Engineer: The target is an ETEC_3214 domain-containing protein from Streptomyces antimycoticus.

Target sequence: MGAGDSVRRWFRSTFFWRDAEYEKLENLHAGYALDKFREELGAPKLKEPIEKSNYTAYAFEGRGYWVQVIADPFGVAESYAVTACSRDFRPSFSFGQESSTPGRVVLNKSTFASVLNDFFKGEIKARSAFTSNSYVFEVYYGGNGGAYKTYAWGLNDSCEGSPGDAWRSWGFRSNINGRTVPVNRSDKTLLKLMSTTTVNTYAETAPFIKGKEFTKLFPEQVGVDRILIRTT

Starting minibinder: MSEETREFIRELVRDIRAGNEEALDRLYDEGSPEEIHIMKLVLNMGAGRPEPAEAYARGLDPEVVEFVRELMAE

This is the structural model for those sequences.
């Protein structure tokens, strides 16, 4: 353990702190043991059993972001989600094979429309309500052939990511009400919203989680719960 | 380990190798926590995902893990 490495790490964490945080996130994948998340992110701020399931949600507070991990009783991270709270914090996530990536997301920069390669299609998971429960996410099952994951990106309101009136109006007219539906390419209002809305949240699941299993992990919004993190 | 459990694992490996998604979906809906955990171990081993495979293996009876490893090596 060399002195030069310690000085370099100190300098980066002090003056280039975003790069240090991006490096932590690059080392994390869903399907890893929960302990890997603790090693990179430290102790979780919140731990909440999910009622009527064997899952436990852990919330890790980072510098300008939150990480939620949903773990099974054996300590496997079945999913994780990153919500970027500082606008200048822009972590990047790619999914798929090296030569044929289906998508890439940069939080606080990418719009919904910019994430997936045009060849691939996602689904919209959204809820429009008069309460603070409105959310919108795009969901995609795919990536590396033979080991597909479910990926999601969108707006989590824990960091002022409320979808706003245009999305709410679209959701009411579409009667989407928390369901996950294919992106309708004939819906010009939806396409315009997707092209102008920047995402603040990314999530992935362990390999081979799709459909009904994904819904069990995220019955509502993807990522940290605004009410839980606000009351601590 | 019971012969019933061995037969379950053999059928599971065959279903995964055959790409029988309907059988896997039924297991997700109806399987015990242990059966689902074994399925996730097999899936991740077959996909060459050592970190998830190791994570899922830690929660299982070592005898079960050894049997899965033997079958997957065939």
């Amino acid at each position: 353990m060399g002195a030069g490495d310690s000085v370099r790490r100190w300098f980066r964490s002090t003056f280039f702190w975003r790069d240090a945080e991006y490096e932590k996130l690059e080392n994390l994948h869903a399907g890893y043991a929960l302990d890997k998340f603790r090693e990179e992110l430290g102790a979780p701020k919140l731990k909440e059993p999910i009622e009527k399931s064997n899952y436990t949600a852990y919330a890790f507070e980072g510098r300008g972001y939150w990480v939620q991990v949903i773990a099974d009783p054996f300590g496997v991270a079945e999913s994780y989600a990153v919500t970027a709270c500082s606008r200048d914090f822009r972590p990047s996530f790619s999914f798929g094979q090296e030569s044929s990536t289906p998508g890439r997301v940069v939080l606080n920069k990418s719009t919904f429309a910019s994430v997936l390669n045009d060849f691939f299609k996602g689904e919209i998971k959204a809820r429009s309500a008069f309460t603070s429960n409105s959310y919108v996410f795009e969901v995609y099952y795919g990536g590396n052939g033979g080991a597909y994951k479910t990926y999601a990106w969108g707006l989590n309101d824990s960091c002022e990511g409320s979808p706003g009136d245009a999305w709410r109006s679209w959701g009411f007219r579409s009667n989407i009400n928390g369901r996950t539906v294919p992106v309708n390419r004939s819906d010009k209002t939806l396409l315009k919203l997707m092209s102008t809305t920047t995402v603040n949240t990314y999530a992935e699941t362990a390999p081979f989680i799709k459909g009904k299993e994904f819904t069990k992990l995220f019955p509502e919004q993807v990522g940290v719960d605004r009410i839980l993190i606000r009351t601590t | 380990m019971s012969e019933e459990t061995r037969e379950f694992i053999r059928e599971l490996v065959r279903d995964i190798r055959a790409g029988n998604e309907e059988a896997l979906d039924r297991l997700y809906d109806e399987g015990s926590p242990e059966e689902i955990h074994i399925m996730k171990l097999v899936l991740n081993m077959g996909a060459g995902r050592p970190e998830p495979a190791e994570a899922y293996a830690r929660g299982l009876d070592p005898e079960v893990v050894e049997f899965v490893r033997e079958l997957m090596a065939e």

Analyst: All structures and binding outcomes here come from a prediction model, not from measurement.

Engineer: The first trial makes Lys40→Phe and Tyr56→His in the binder. What do the original residues touch?

Analyst: Both reach a target strand: Lys40 forms a salt bridge with Glu78, while Tyr56 hydrogen-bonds to it and lies against Val76. Predicted binding is far weaker, with no reliable placement of the binder. Disturbing both partners of Glu78 may be the cause. The starting design remains the reference.

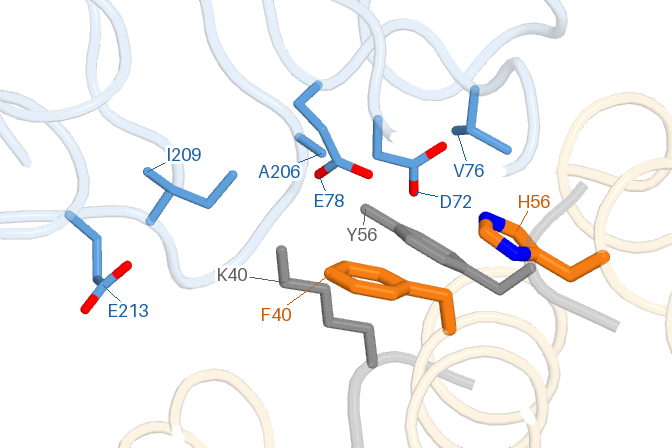
Tyr56→His and Lys40→Phe near Val76 and Glu78, with old side chains gray, new ones orange and target residues blue. In every panel, a dashed line is a polar contact in that particular model; a bond that most other predictions lack is treated as absent in the text.

Engineer: What about Asp29→Tyr, in the binder's second helix?

Analyst: Asp29 pairs with the target's Lys212. The mutant comes out far behind in the prediction, and its position is uncertain. A neutral ring cannot make that salt bridge, which probably matters.

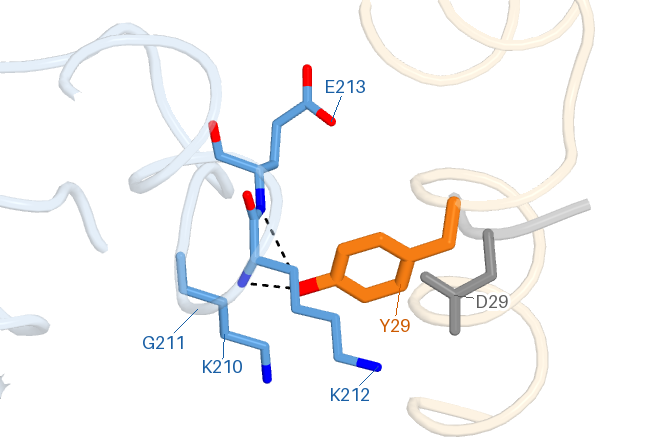
Asp29→Tyr beside the target's Lys212 and Glu213.

Engineer: And Glu21→Arg with His37→Tyr?

Analyst: Glu21 forms a salt bridge with the target's Lys210, and His37 rests on its Phe74. Predicted affinity decreases sharply, leaving no trustworthy arrangement to inspect. Arginine could repel the lysine, or tyrosine could be too bulky.

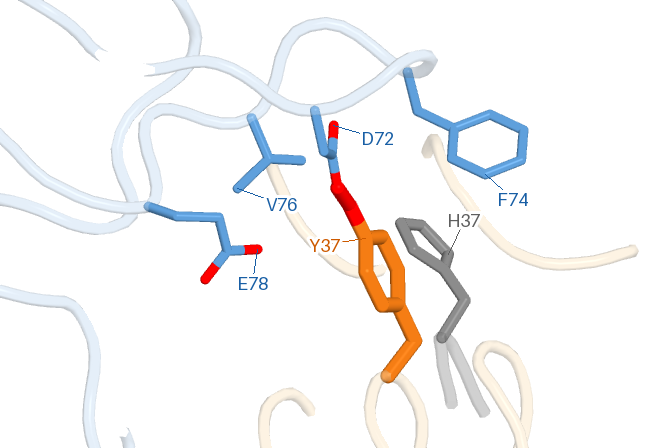
His37→Tyr near the target's Asp72, Phe74 and Val76.

Engineer: How do Pro52→Asn and Tyr56→Leu fare in the fourth helix?

Analyst: Pro52 sits against the target's Gly31 and Tyr32, and Tyr56 against Val76 and Glu78. The pair falls far behind in the prediction, without a dependable fit. Leucine has no hydroxyl for Glu78 and asparagine lacks proline's nonpolar ring, so either could be responsible.

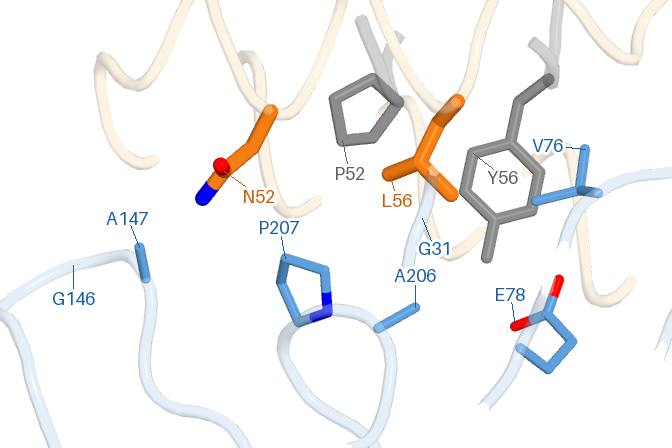
Tyr56→Leu and Pro52→Asn near the target's Gly31, Val76 and Glu78.

Engineer: Next come His37→Asn and Leu43→Ile, both in the third helix.

Analyst: These binder residues lean on the target's Phe74 and Phe208, respectively. Predicted binding is much weaker, and the complex is poorly defined. Reshaping both contacts with aromatic rings may be too disruptive.

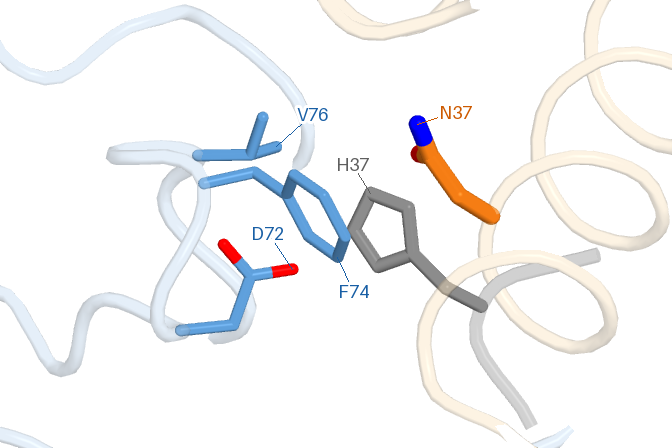
His37→Asn beside the target's Asp72, Phe74 and Val76.

Engineer: What happens with Arg58→Ser?

Analyst: Arg58, in the fourth helix, only grazes the target's Ala33. This mutant comes out ahead in the prediction and becomes the reference. Serine makes no consistent contact with the target, so the contacts don't explain the gain.

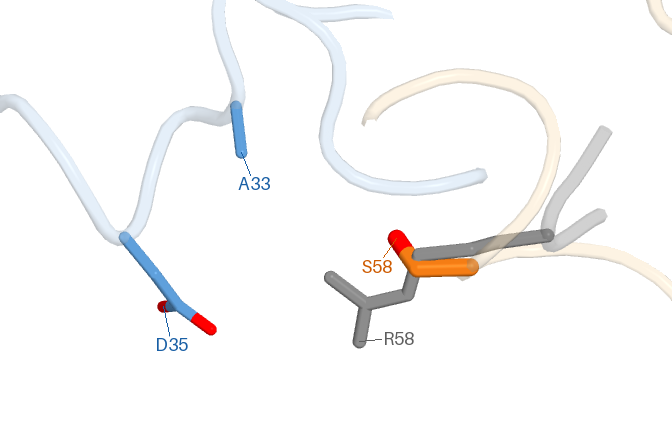
Arg58→Ser near the target's Ala33 and Asp35.

Engineer: What about Asp25→Tyr with Glu51→Tyr?

Analyst: Asp25 has a salt bridge to the target's Lys210, and Glu51 lies along its Tyr32. Predicted affinity decreases greatly, with no credible docking. The lost charge pair or the added bulk could account for it.

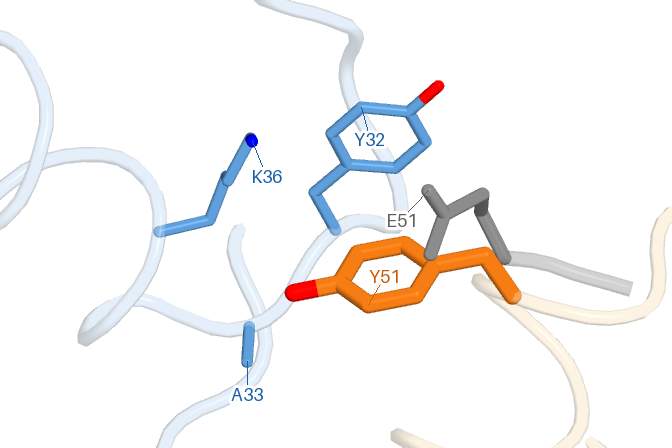
Glu51→Tyr near the target's Tyr32, Ala33 and Lys36.

Engineer: And Ala55→Gly alone?

Analyst: The binder's Ala55 nestles among the target's Tyr32, Ala33 and Val76. With glycine, predicted binding is far weaker and the placement unreliable. Removing the methyl group probably leaves a gap, and glycine may also loosen the helix.

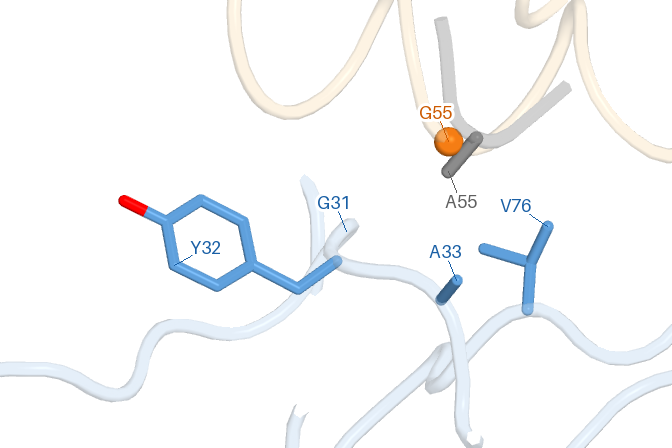
Ala55→Gly among the target's Tyr32, Ala33 and Val76.

Engineer: How does Leu43→Ile do by itself?

Analyst: Leu43 meets the target's Phe208. The mutant comes out behind in the prediction. Isoleucine still touches that ring, but the binder's neighboring Asn44 loses its contact with it. Branching closer to the backbone may alter the local fit.

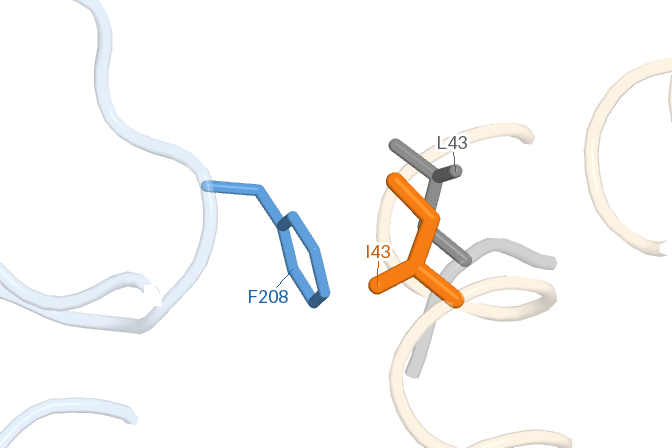
Leu43→Ile beside the target's Phe208.

Engineer: The next trial combines Lys40→Tyr and Glu51→Tyr.

Analyst: In this reference, Lys40 forms salt bridges with the target's Glu78 and Glu213, while Glu51 touches Tyr32. Predicted binding is much weaker, and no convincing complex emerges. Removing a positive charge between acidic residues is a plausible cause, though the tyrosine at 51 may contribute.

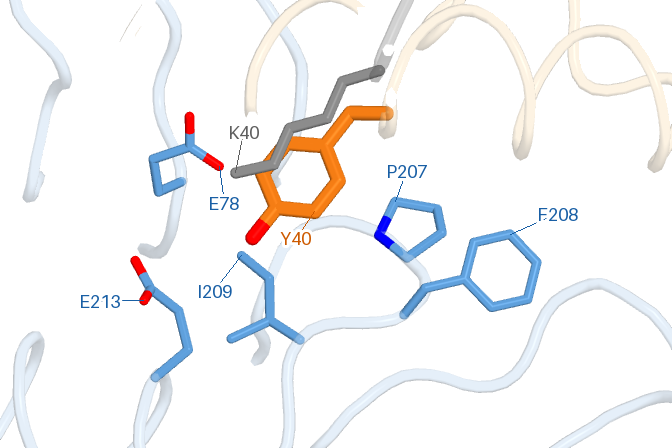
Lys40→Tyr near the target's Glu78, Ile209 and Glu213.

Engineer: What about His37→Arg alone?

Analyst: His37 now hydrogen-bonds to the target's Asp72 as well as resting on Phe74. Predicted affinity decreases steeply, and the binder's position is unresolved. Arginine could in principle pair with aspartate, but the site seems to prefer histidine's compact polar ring. That also fits the earlier tyrosine and asparagine trials.

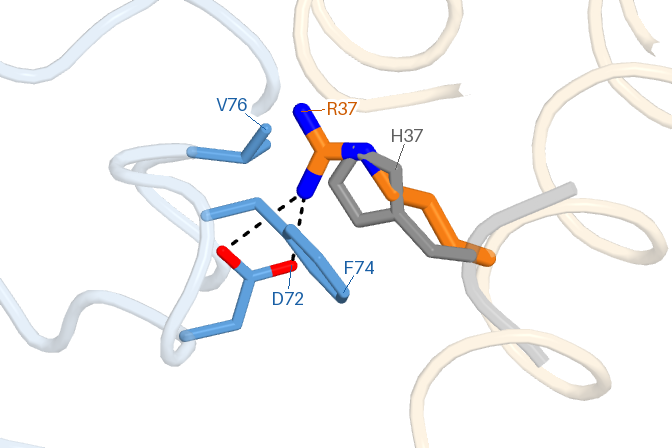
His37→Arg near the target's Asp72, Phe74 and Val76.

Engineer: And Lys40→Arg with Arg49→Asn?

Analyst: Lys40 pairs with the target's Glu78 and Glu213. Arg49, in a binder loop, touches the target's Pro207 and sits near its similarly charged Lys149. Predicted binding is stronger, making this the new reference.

Arg40 keeps the Glu78 salt bridge, drops the one to Glu213 and lies against Ile209. Asn49 just brushes the target's Gly146, Ala147, Pro207 and Phe208. Elsewhere, His37 gains contact with Val76, and Asn44 loosens from Phe208. Better packing at 40 or less repulsion at 49 could explain the gain, but the trial cannot separate them.

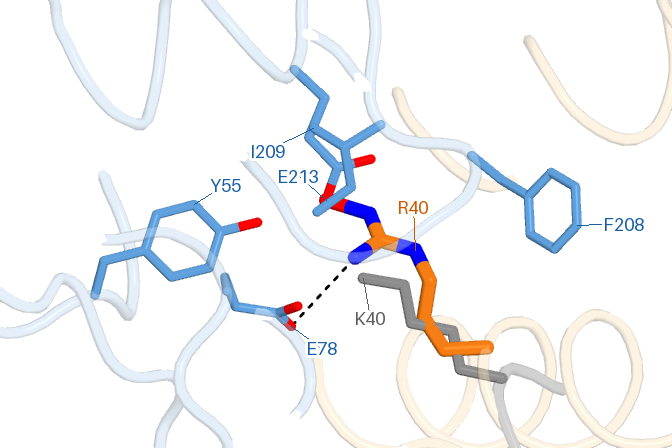
Lys40→Arg near the target's Glu78, Ile209 and Glu213.

Engineer: What does Glu34→Arg do?

Analyst: Glu34, in the third helix, rests against the target's Phe74. Predicted affinity is essentially unchanged, so the reference stays. Arginine only skims the ring, while the binder's Asn49 gains a hydrogen bond to the backbone of the target's Gly146. Charge at 34 appears to matter little.

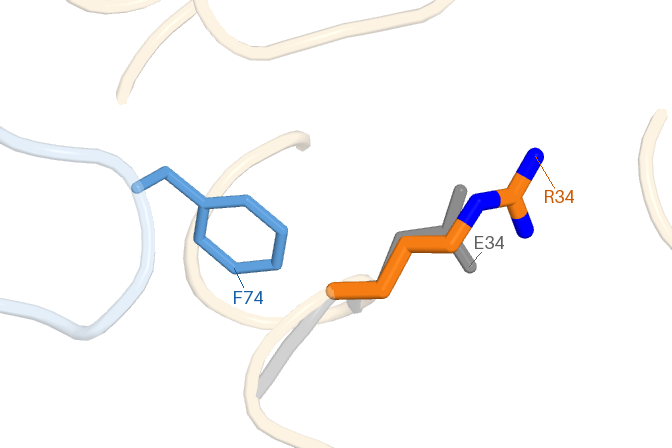
Glu34→Arg beside the target's Phe74.

Engineer: How about Arg40→Tyr with Ala47→Asp?

Analyst: Arg40 engages the target's Glu78 and Ile209, and Ala47 sits against its Phe208. The pair comes out far behind in the prediction. The binder shifts, Tyr40 has only glancing contact with Glu78, Pro207 and Ile209, and Asp47 holds no lasting contact. Losing the salt bridge and putting a charge beside a hydrophobic ring are both plausible penalties.

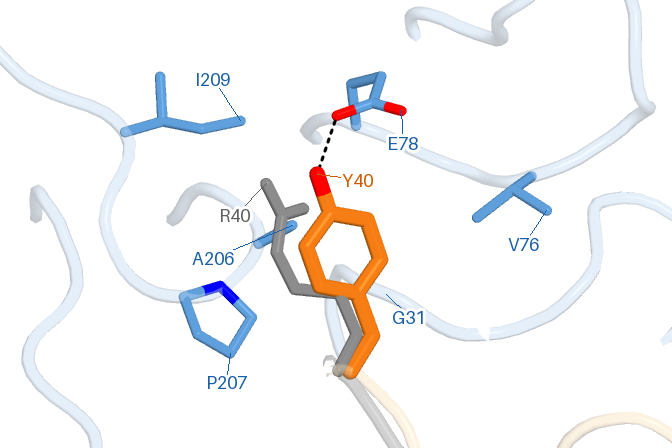
Arg40→Tyr near the target's Glu78, Pro207 and Ile209, with the old binder laid onto the new pose.

Engineer: And Leu12→Ala with Asn44→Val?

Analyst: Leu12, in the first helix, has no regular contact with the target, and Asn44 lightly touches the target's Pro207 and Phe208. Predicted affinity increases, and this becomes the reference.

Val44 settles against Pro207, while Ala12 stays clear of the target. Arg40 gains a hydrogen bond to the Pro207 backbone, and Ala55 loses contact with Val76. A nonpolar valine plausibly suits the proline ring, though an indirect effect of Ala12 cannot be excluded.

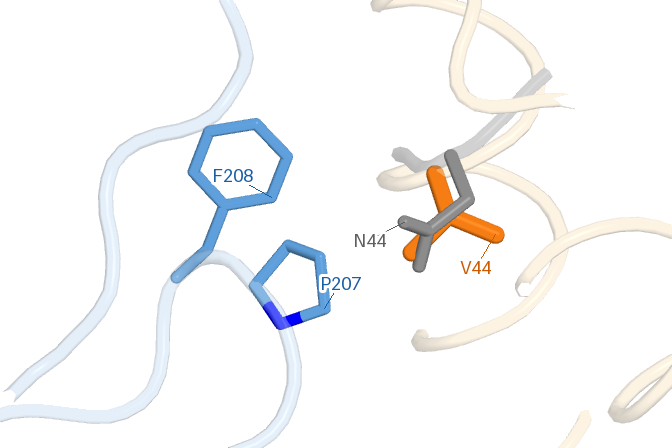
Asn44→Val beside the target's Pro207 and Phe208.

Engineer: Which design is best overall?

Analyst: That last reference, which carries Leu12→Ala, Lys40→Arg, Asn44→Val, Arg49→Asn and Arg58→Ser. Its predicted binding is far stronger than the starting design's, and its interface is modelled with confidence.

Final sequence: MSEETREFIREAVRDIRAGNEEALDRLYDEGSPEEIHIMRLVLVMGAGNPEPAEAYASGLDPEVVEFVRELMAE

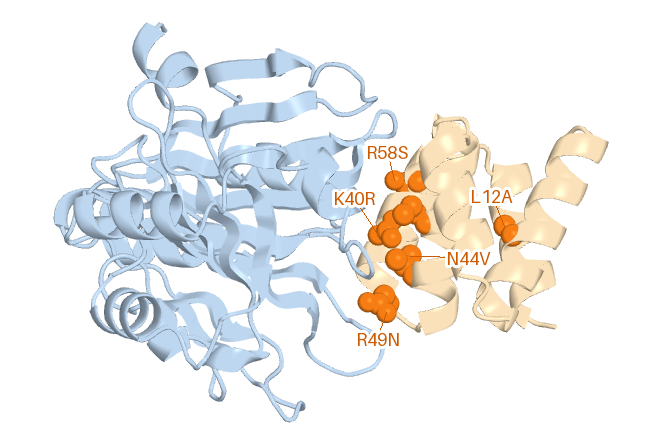
The final complex, with the target pale blue, the binder pale orange and side chains that differ from the start as orange spheres.

Engineer: So what does this target want from a binder?

Analyst: The predictions favor an acidic residue at binder position 29, which in the final design pairs with the target's Lys212 and Lys216. They favor histidine at 37 for the target's Asp72, Phe74 and Val76, and alanine at 55 against its Tyr32 and Ala33. Leucine is preferred to isoleucine at 43. Single mutations support each of these.

The evidence from paired mutations is less direct. It favors a long, positive side chain at 40, where the final arginine engages the target's Pro207 backbone and Ile209. Small nonpolar residues suit that same target loop, with Val44 on Pro207 and Ala47 on Phe208. A neutral polar residue at 49 can bond to the backbone of the target's Gly146. Tyr56 is worth keeping for the target's Val76 and Glu78, as are Glu51 and Pro52 for its Tyr32 and Gly31. Nearer the edge, serine is favored over arginine at 58, and 34 tolerates a charge reversal.

The predictions argue against replacing salt-bridging residues with aromatic rings, swapping out His37 or trimming Ala55 to glycine. More tentatively, they discourage a charge against the target's Phe208 or a positive side chain near its Lys149 or Lys210.